Designing a minibinder against a Thermoplasmata acyltransferase

A methionine sits on one of this acyltransferase's strands, offering a binder both a greasy side chain to lean against and a backbone to pair with. The protein comes from Thermoplasmata, and the sequence here may be a single domain of it.

Target: MDPCLTEIGSNCTIGLYSVIYCHIHDYEKGTISMDPVKIGNNVVIGAGAYIMPGVVVEDNVKIAAGAVVTKSQILKKGKTYAGIPAREIKAKKKIR

Starting binder, 84 residues: SSIVFNVGGVRMRVELKNAPSPARILRRGERALLRHFEKNRGEYESLSGMERGDRLIDAAARIYSALVRGTKARMRFHAEPPPQ

Structure prediction before any mutation:
């Protein structure tokens, strides 16, 4: 069981099969850690995305389908993130 | 800022970042968790070490969340059941 203490802001969309993890069990040491996740306002989380413990998702962030947001990553306001591990999608001109 | 204390045989560590008066909040949360354990001692004592740690860390999270409500504080929790 991995019950999650997650704050979620207003106006968020969470895609099907997305998962948020807050607990980490270390079976070699026999210890438990819990890092709450915080999700701001107007966030879009694509289908099948994974959000690891301690992640902060600021307002107006978009997380693409299938993205894996790694432990304690901070997703900056207004940006779009994709991939495994999740990285900001660069809104530059055409790639050469 | 952090505090380490024992509750129900579990060593608990609580960290706060960006909290106003973090030492005060950490101590208030410690006292609240200890009172919670004593009020529910029988239930906790029926649990294995790992189950007790899981239950206590969740209780700590609820207690500290209430104490930092409305602030920019970030919390982290760690529980170590006693060795053997």
């Amino acid at each position: 069981m991995d019950p999650c203490l997650t704050e979620i802001g207003s106006n968020c969309t969470i895609g099907l099969y997305s998962v948020i993890y807050c607990h980490i069990h270390d079976y070699e040491k026999g210890t438990i850690s819990m890092d709450p996740v915080k999700i701001g306002n107007n966030v879009v989380i694509g289908a099948g995305a994974y959000i690891m413990p301690g992640v902060v998702v600021e307002d107006n962030v978009k997380i693409a389908a299938g993205a894996v947001v790694t432990k304690s990553q901070i997703l900056k306001k207004g940006k779009t993130y994709a991939g495994i591990p999740a990285r900001e999608i660069k809104a530059k001109k055409k790639i050469r | 800022s952090s505090i380490v204390f024992n509750v129900g045989g579990v060593r608990m560590r609580v960290e706060l970042k960006n909290a106003p008066s973090p030492a005060r909040i950490l101590r208030r949360g410690e006292r609240a968790l200890l009172r919670h354990f004593e009020k529910n001692r029988g239930e906790y004592e029926s649990l294995s070490g790992m189950e007790r740690g899981d239950r206590l860390i969740d209780a700590a999270a609820r207690i500290y969340s209430a104490l930092v409500r409305g602030t920019k504080a970030r919390m982290r929790f760690h529980a170590e059941p006693p060795p053997q």

Every structure here comes from a model, and every effect on binding is a prediction from scoring those modelled interfaces, with nothing measured.

That methionine is the target's Met34. The binder's third strand runs alongside it, with Phe77 and Ala79 making backbone hydrogen bonds to target Met34 and Ile32. From the binder's second helix, Ile57 rests against the same stretch, while Asp54 and Asp58 hydrogen-bond to target His25 and His23. Each mutant is built on the current lead and compared with it, beginning with this design.

Mutant 1. Met75Gln, Arg76Asn and Phe77Tyr together bring a large predicted loss. These strand swaps remove the charge that paired with target Asp35 and add a hydroxyl to the ring lying against target Met34. The model can no longer place the binder reliably, and no single swap can be blamed.

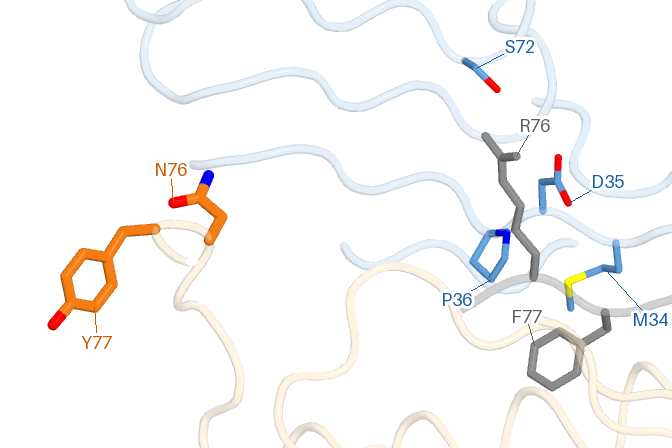
Phe77Tyr and Arg76Asn, overlaid on the earlier pose near target Met34 and Asp35, with old side chains gray, new ones orange and target residues blue. Throughout, dashed lines are the polar contacts of just the one model drawn; the discussion ignores those that don't recur across predictions.

Mutant 2. Arg74Glu is a predicted loss. The binder's arginine donates a hydrogen bond to the backbone of target Gly54. A glutamate side chain cannot ordinarily do that, which may be why no dependable pose emerges.

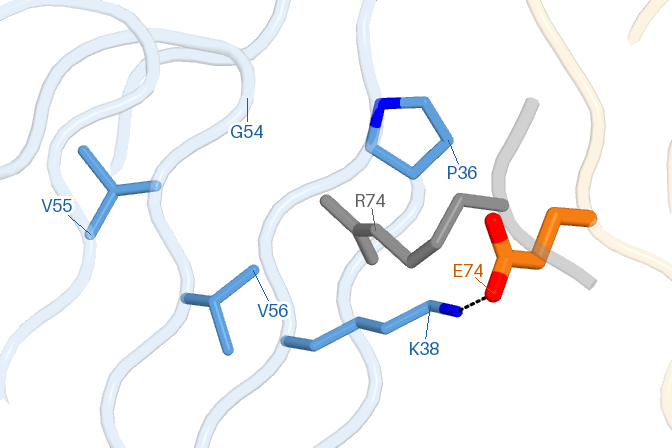
Arg74Glu near target Lys38, Gly54 and Val56.

Mutant 3. With Gly53Asn, Asp58Trp and Met75Arg, the predicted loss is large. Binder Gly53 and Met75 only graze the target, whereas Asp58 hydrogen-bonds to target His23. Each replacement is bigger, so crowding is plausible, but the mutant's placement is too uncertain to tell.

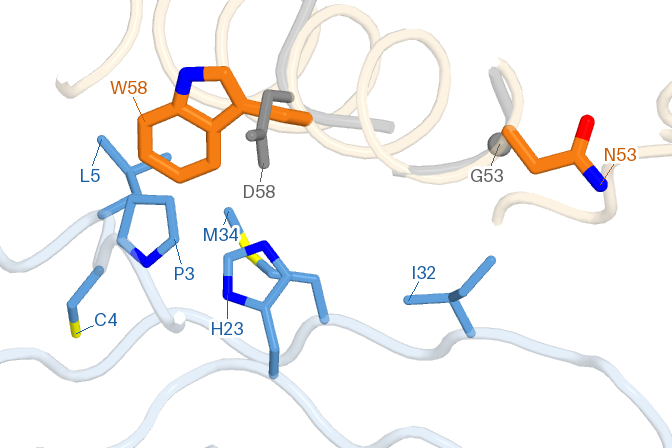
Asp58Trp and Gly53Asn, overlaid on the earlier pose near target His23, Ile32 and Met34.

Mutant 4. Met75Trp gives a predicted loss. The binder's methionine just brushes target Leu5 and Pro36, and with tryptophan the model finds no convincing pose. So light a contact does little to explain the result.

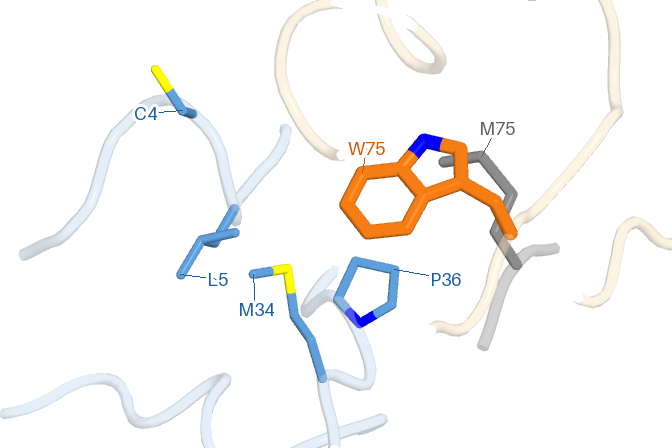
Met75Trp near target Leu5, Met34 and Pro36.

Mutant 5. Phe77Met comes out as a predicted loss. Binder Phe77 pairs with the backbone of target Met34 and lies against that residue. Methionine is also hydrophobic, yet the pose becomes uncertain, suggesting that the flat, rigid ring matters.

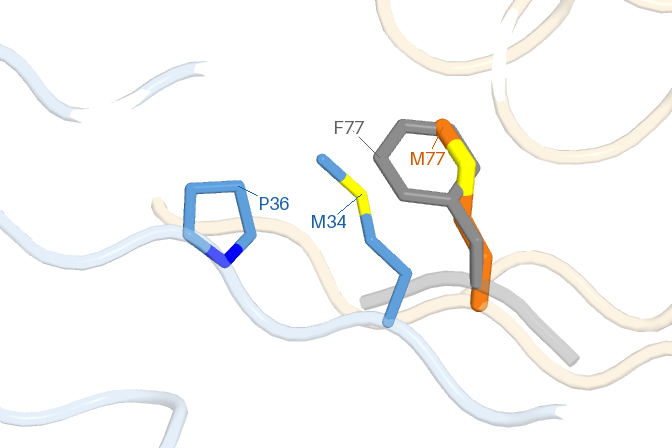
Phe77Met beside target Met34 and Pro36.

Mutant 6. Ala79Ile leaves the prediction about level. The strand keeps its backbone bond to target Ile32, which needs no particular side chain. The binder shifts and picks up contacts with target Thr6, Gly30 and Lys38 to no clear benefit, so alanine stays.

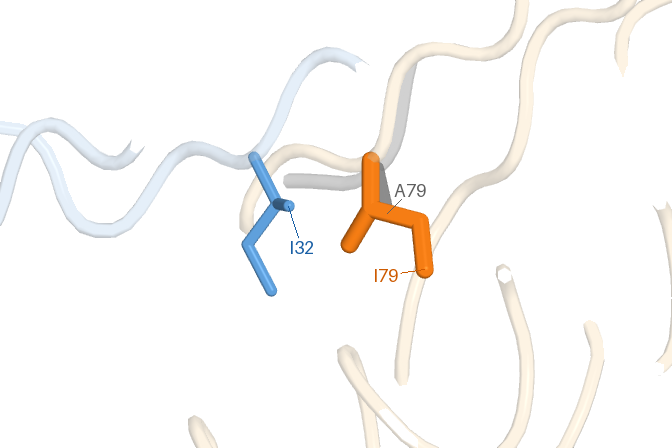
Ala79Ile beside target Ile32.

Mutant 7. Met50Leu makes little predicted difference. On the binder's helix, methionine touches target Gly30 and Ile32, while leucine keeps only Ile32 in a shifted pose. Either hydrophobic side chain seems adequate, and the current lead stands.

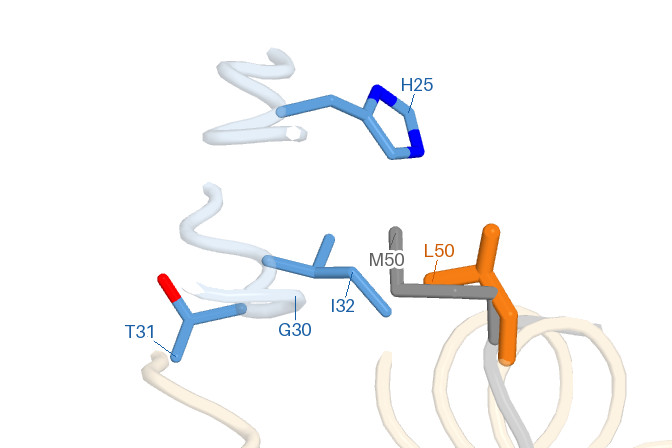
Met50Leu near target Gly30 and Ile32.

Mutant 8. Combining Met50Leu, Ile57Tyr and Asp58Phe produces a predicted loss. Rings replace the isoleucine nestled against target Ile32, Ser33 and Met34 and the aspartate bonded to target His23, and no reliable pose results. Since Met50Leu is neutral alone, suspicion falls on the two rings.

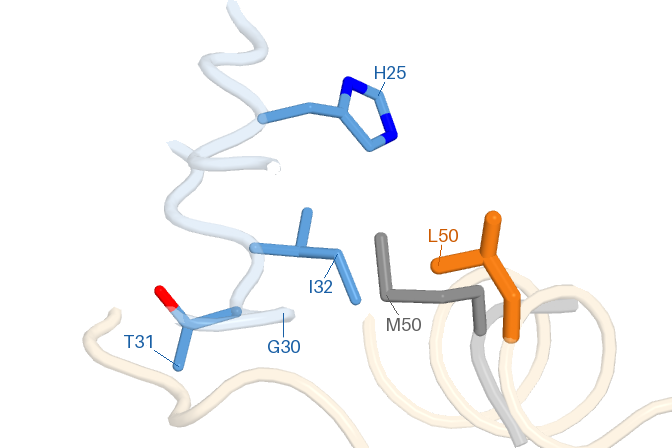
Met50Leu, overlaid on the earlier pose near target His25, Gly30 and Ile32.

Mutant 9. Asp54Tyr delivers a predicted gain. The binder's aspartate touches and hydrogen-bonds to target His25. Tyrosine does the same and also spreads over target His23 and Ile32, probably helping by covering more surface while retaining a polar tip. The pose shifts, bringing binder Met50 against target His25 and binder Ser65 against target Thr6. This becomes the current lead.

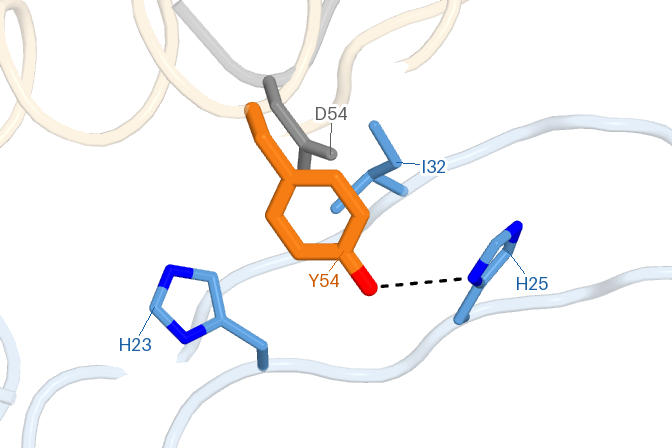
Asp54Tyr among target His23, His25 and Ile32.

Mutant 10. Asp58Glu causes a large predicted loss. The binder's aspartate touches target Pro3 and hydrogen-bonds to target His23, but glutamate only skims them. Binder Tyr54 also loses its bond to target His25. The charge is unchanged, so the extra carbon appears to spoil a precise fit.

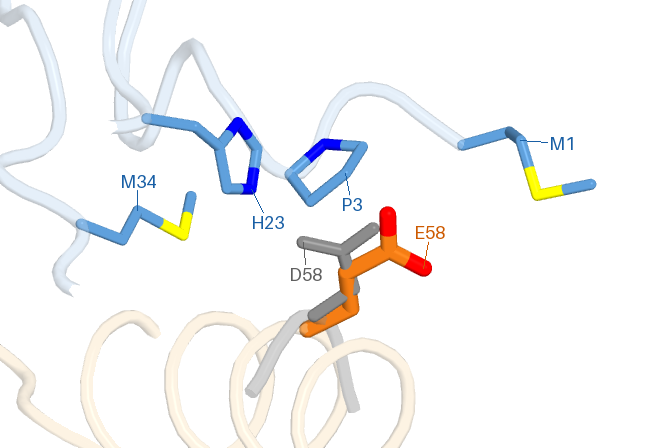
Asp58Glu near target Pro3 and His23.

Mutant 11. For Asp58Glu, Arg74Tyr and Arg76Lys together, the result is a large predicted loss. The swaps alter the binder's partners for target His23, Gly54 and Asp35, leaving no trustworthy pose. Asp58Glu is very costly alone, so this says little about the other two.

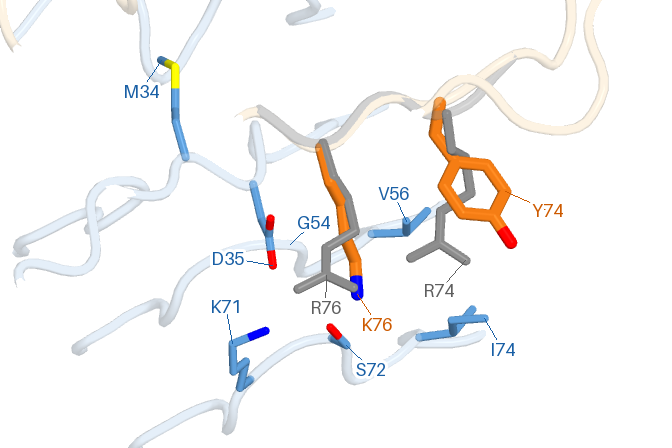
Arg74Tyr and Arg76Lys, overlaid on the earlier pose near target Asp35, Gly54 and Val56.

Mutant 12. Met50Pro, Thr71Glu and Arg74Met add up to a predicted loss. None of the new residues holds a lasting contact. The binder gives up Met50's packing against target His25, Gly30 and Ile32, Thr71's faint touch on target Lys38, and Arg74's bond to target Gly54. Its Tyr54 bond to target His25 goes too. Proline may disturb the helix, though that effect is not isolated.

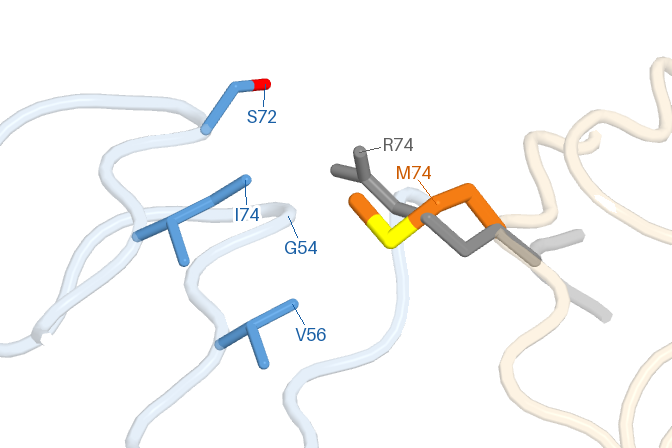
Arg74Met near target Gly54, Val56, Ser72 and Ile74.

Mutant 13. Arg76His, His78Tyr and Pro81Tyr yield a predicted gain. Binder His76 trades the salt bridge with target Asp35 for a hydrogen bond, and Tyr78 stays against target Thr31 but drops the bond to Ser33. Where proline scarcely reached the target, Tyr81 lies across its His25, Gly30, Thr31 and Ile32, hydrogen-bonding to His25 and pairing backbones with Gly30. Binder Met50 moves from target Gly30 and Ile32 to Tyr27, and binder Arg74 adds target Ser72 and Ile74. Tyr81 looks the likeliest contributor, but the swaps arrive together, and all three enter the current lead.

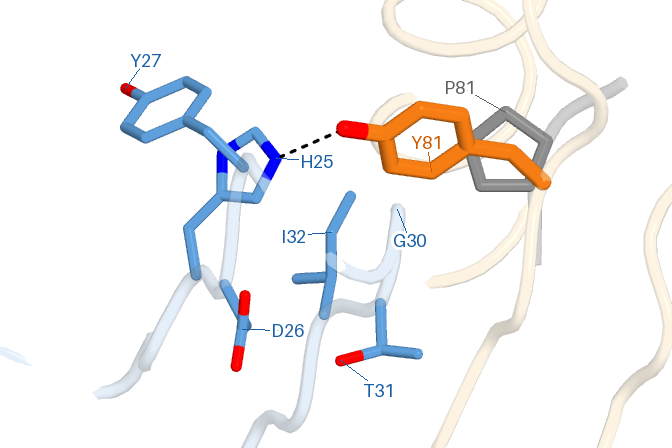
Pro81Tyr near target His25, Gly30, Thr31 and Ile32.

Mutant 14. Tyr81Asn registers a predicted loss. The tyrosine's broad packing and hydrogen bonds dwindle to a glancing touch on target Gly30. Asparagine has the backbone NH that proline lacks, so that group alone seems insufficient: the large side chain probably holds this end of the strand in place.

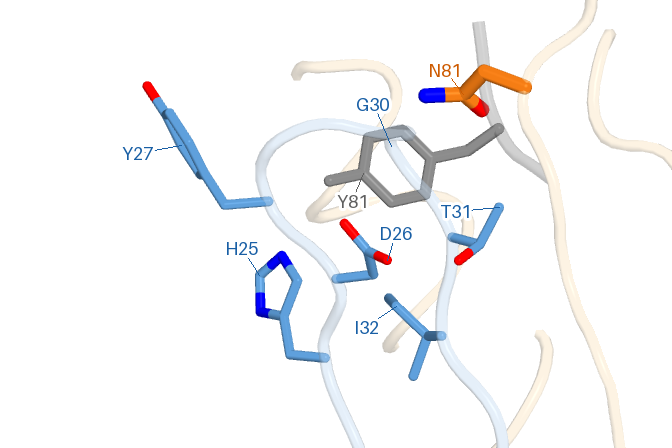
Tyr81Asn near target His25, Gly30 and Ile32.

Mutant 15. Ala61Pro leads to a large predicted loss. The binder's alanine sits against target Met34, whereas proline meets target Ile8 in a different pose altogether. Proline cannot donate a helical backbone hydrogen bond and probably distorts this face of the binder.

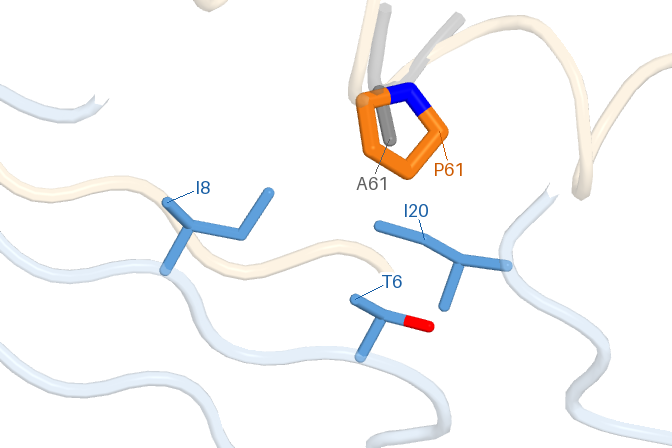
Ala61Pro near target Thr6, Ile8 and Ile20, with the old binder overlaid on the new pose.

Mutant 16. Ala61Ser earns a predicted gain. Serine keeps alanine's contact with target Met34, and also touches target Pro3 and hydrogen-bonds to its backbone. Binder Asp58 and Arg62 settle against that proline too, and binder Ser65 against target Thr6. A small hydroxyl seems to fasten the helix to the target's N-terminal loop. The swap joins the current lead.

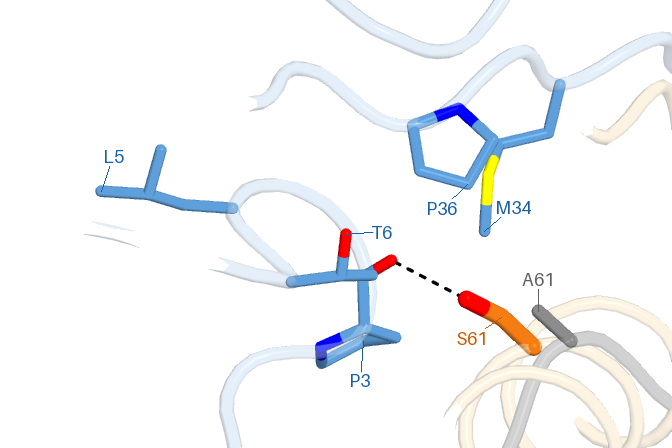
Ala61Ser near target Pro3, Thr6 and Met34.

Mutant 17. Arg74Val results in a predicted loss. The binder's arginine now bonds to the backbones of target Gly54 and Ser72 and lies along target Val56 and Ile74. Valine sustains none of this. Reach and hydrogen-bond donors both appear to count, consistent with the earlier swaps here.

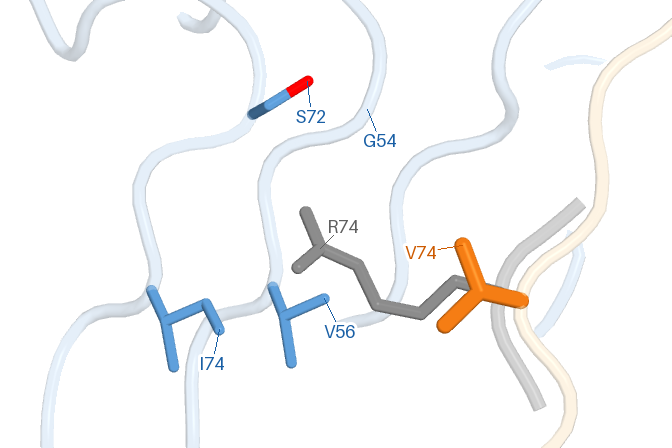
Arg74Val near target Gly54, Val56, Ser72 and Ile74.

Mutant 18. Glu80Gln leaves predicted binding essentially unchanged. Both side chains rest against target Thr31, so the charge seems unimportant. Binder Ser61 slips off target Met34 at no evident cost, and the swap is not kept.

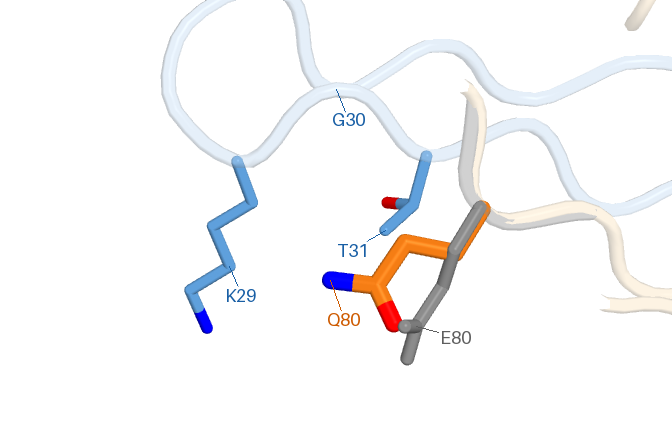
Glu80Gln near target Lys29, Gly30 and Thr31.

Mutant 19. Arg69Thr is about neutral in the prediction. This binder loop residue only grazes target Met1, and threonine makes no persistent contact, so little is at stake. Arginine stays.

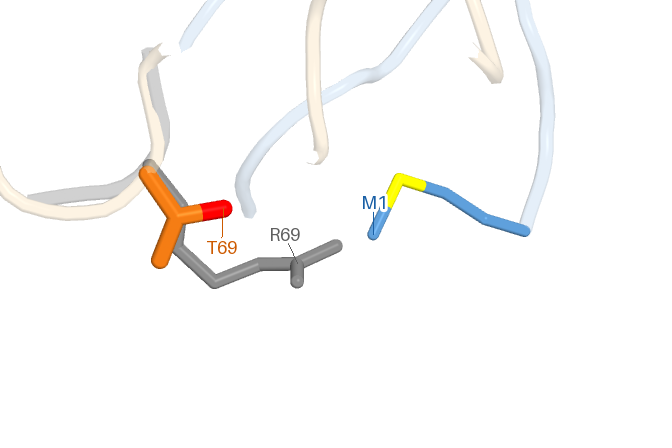
Arg69Thr near target Met1.

The best design overall is mutant 16, carrying Asp54Tyr, Ala61Ser, Arg76His, His78Tyr and Pro81Tyr. It shows a large predicted gain over the start, with a confidently modelled interface.

Final binder: SSIVFNVGGVRMRVELKNAPSPARILRRGERALLRHFEKNRGEYESLSGMERGYRLIDAASRIYSALVRGTKARMHFYAEYPPQ

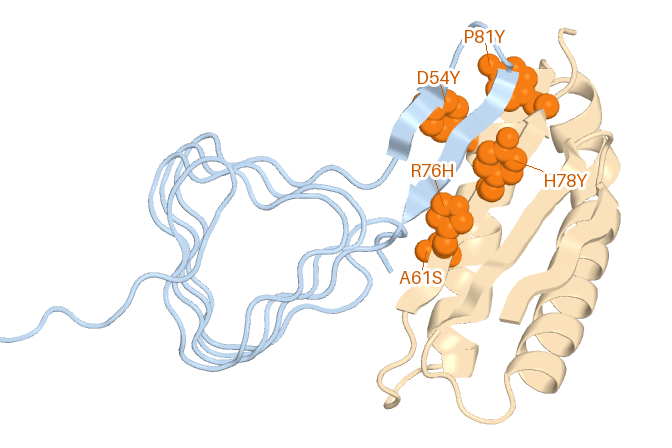
The whole final complex, with the target pale blue, the binder pale orange and side chains that differ from the start as orange spheres.

So what does this target want? The predictions favor a binder strand that pairs with target Gly30, Ile32 and Met34, with phenylalanine at binder position 77 against Met34 and Pro36. They favor tyrosines at binder positions 54 and 81, each covering target Ile32 and hydrogen-bonding to His25. Along the binder's helix, they favor a short aspartate at 58 for target His23 and a small serine at 61 for the backbone of Pro3, with Ile57 retained between the helix and the target's strand. Binder position 74 does best with arginine, which reaches the backbones of target Gly54 and Ser72.

Binder positions 50, 69, 79 and 80 each tolerate the single swap tried, and the salt bridge to target Asp35 appears replaceable. The predictions argue against proline in the contacting helix, a longer side chain at binder position 58, tryptophan at 75, and giving up the arginine at 74 or the rings at 77 and 81.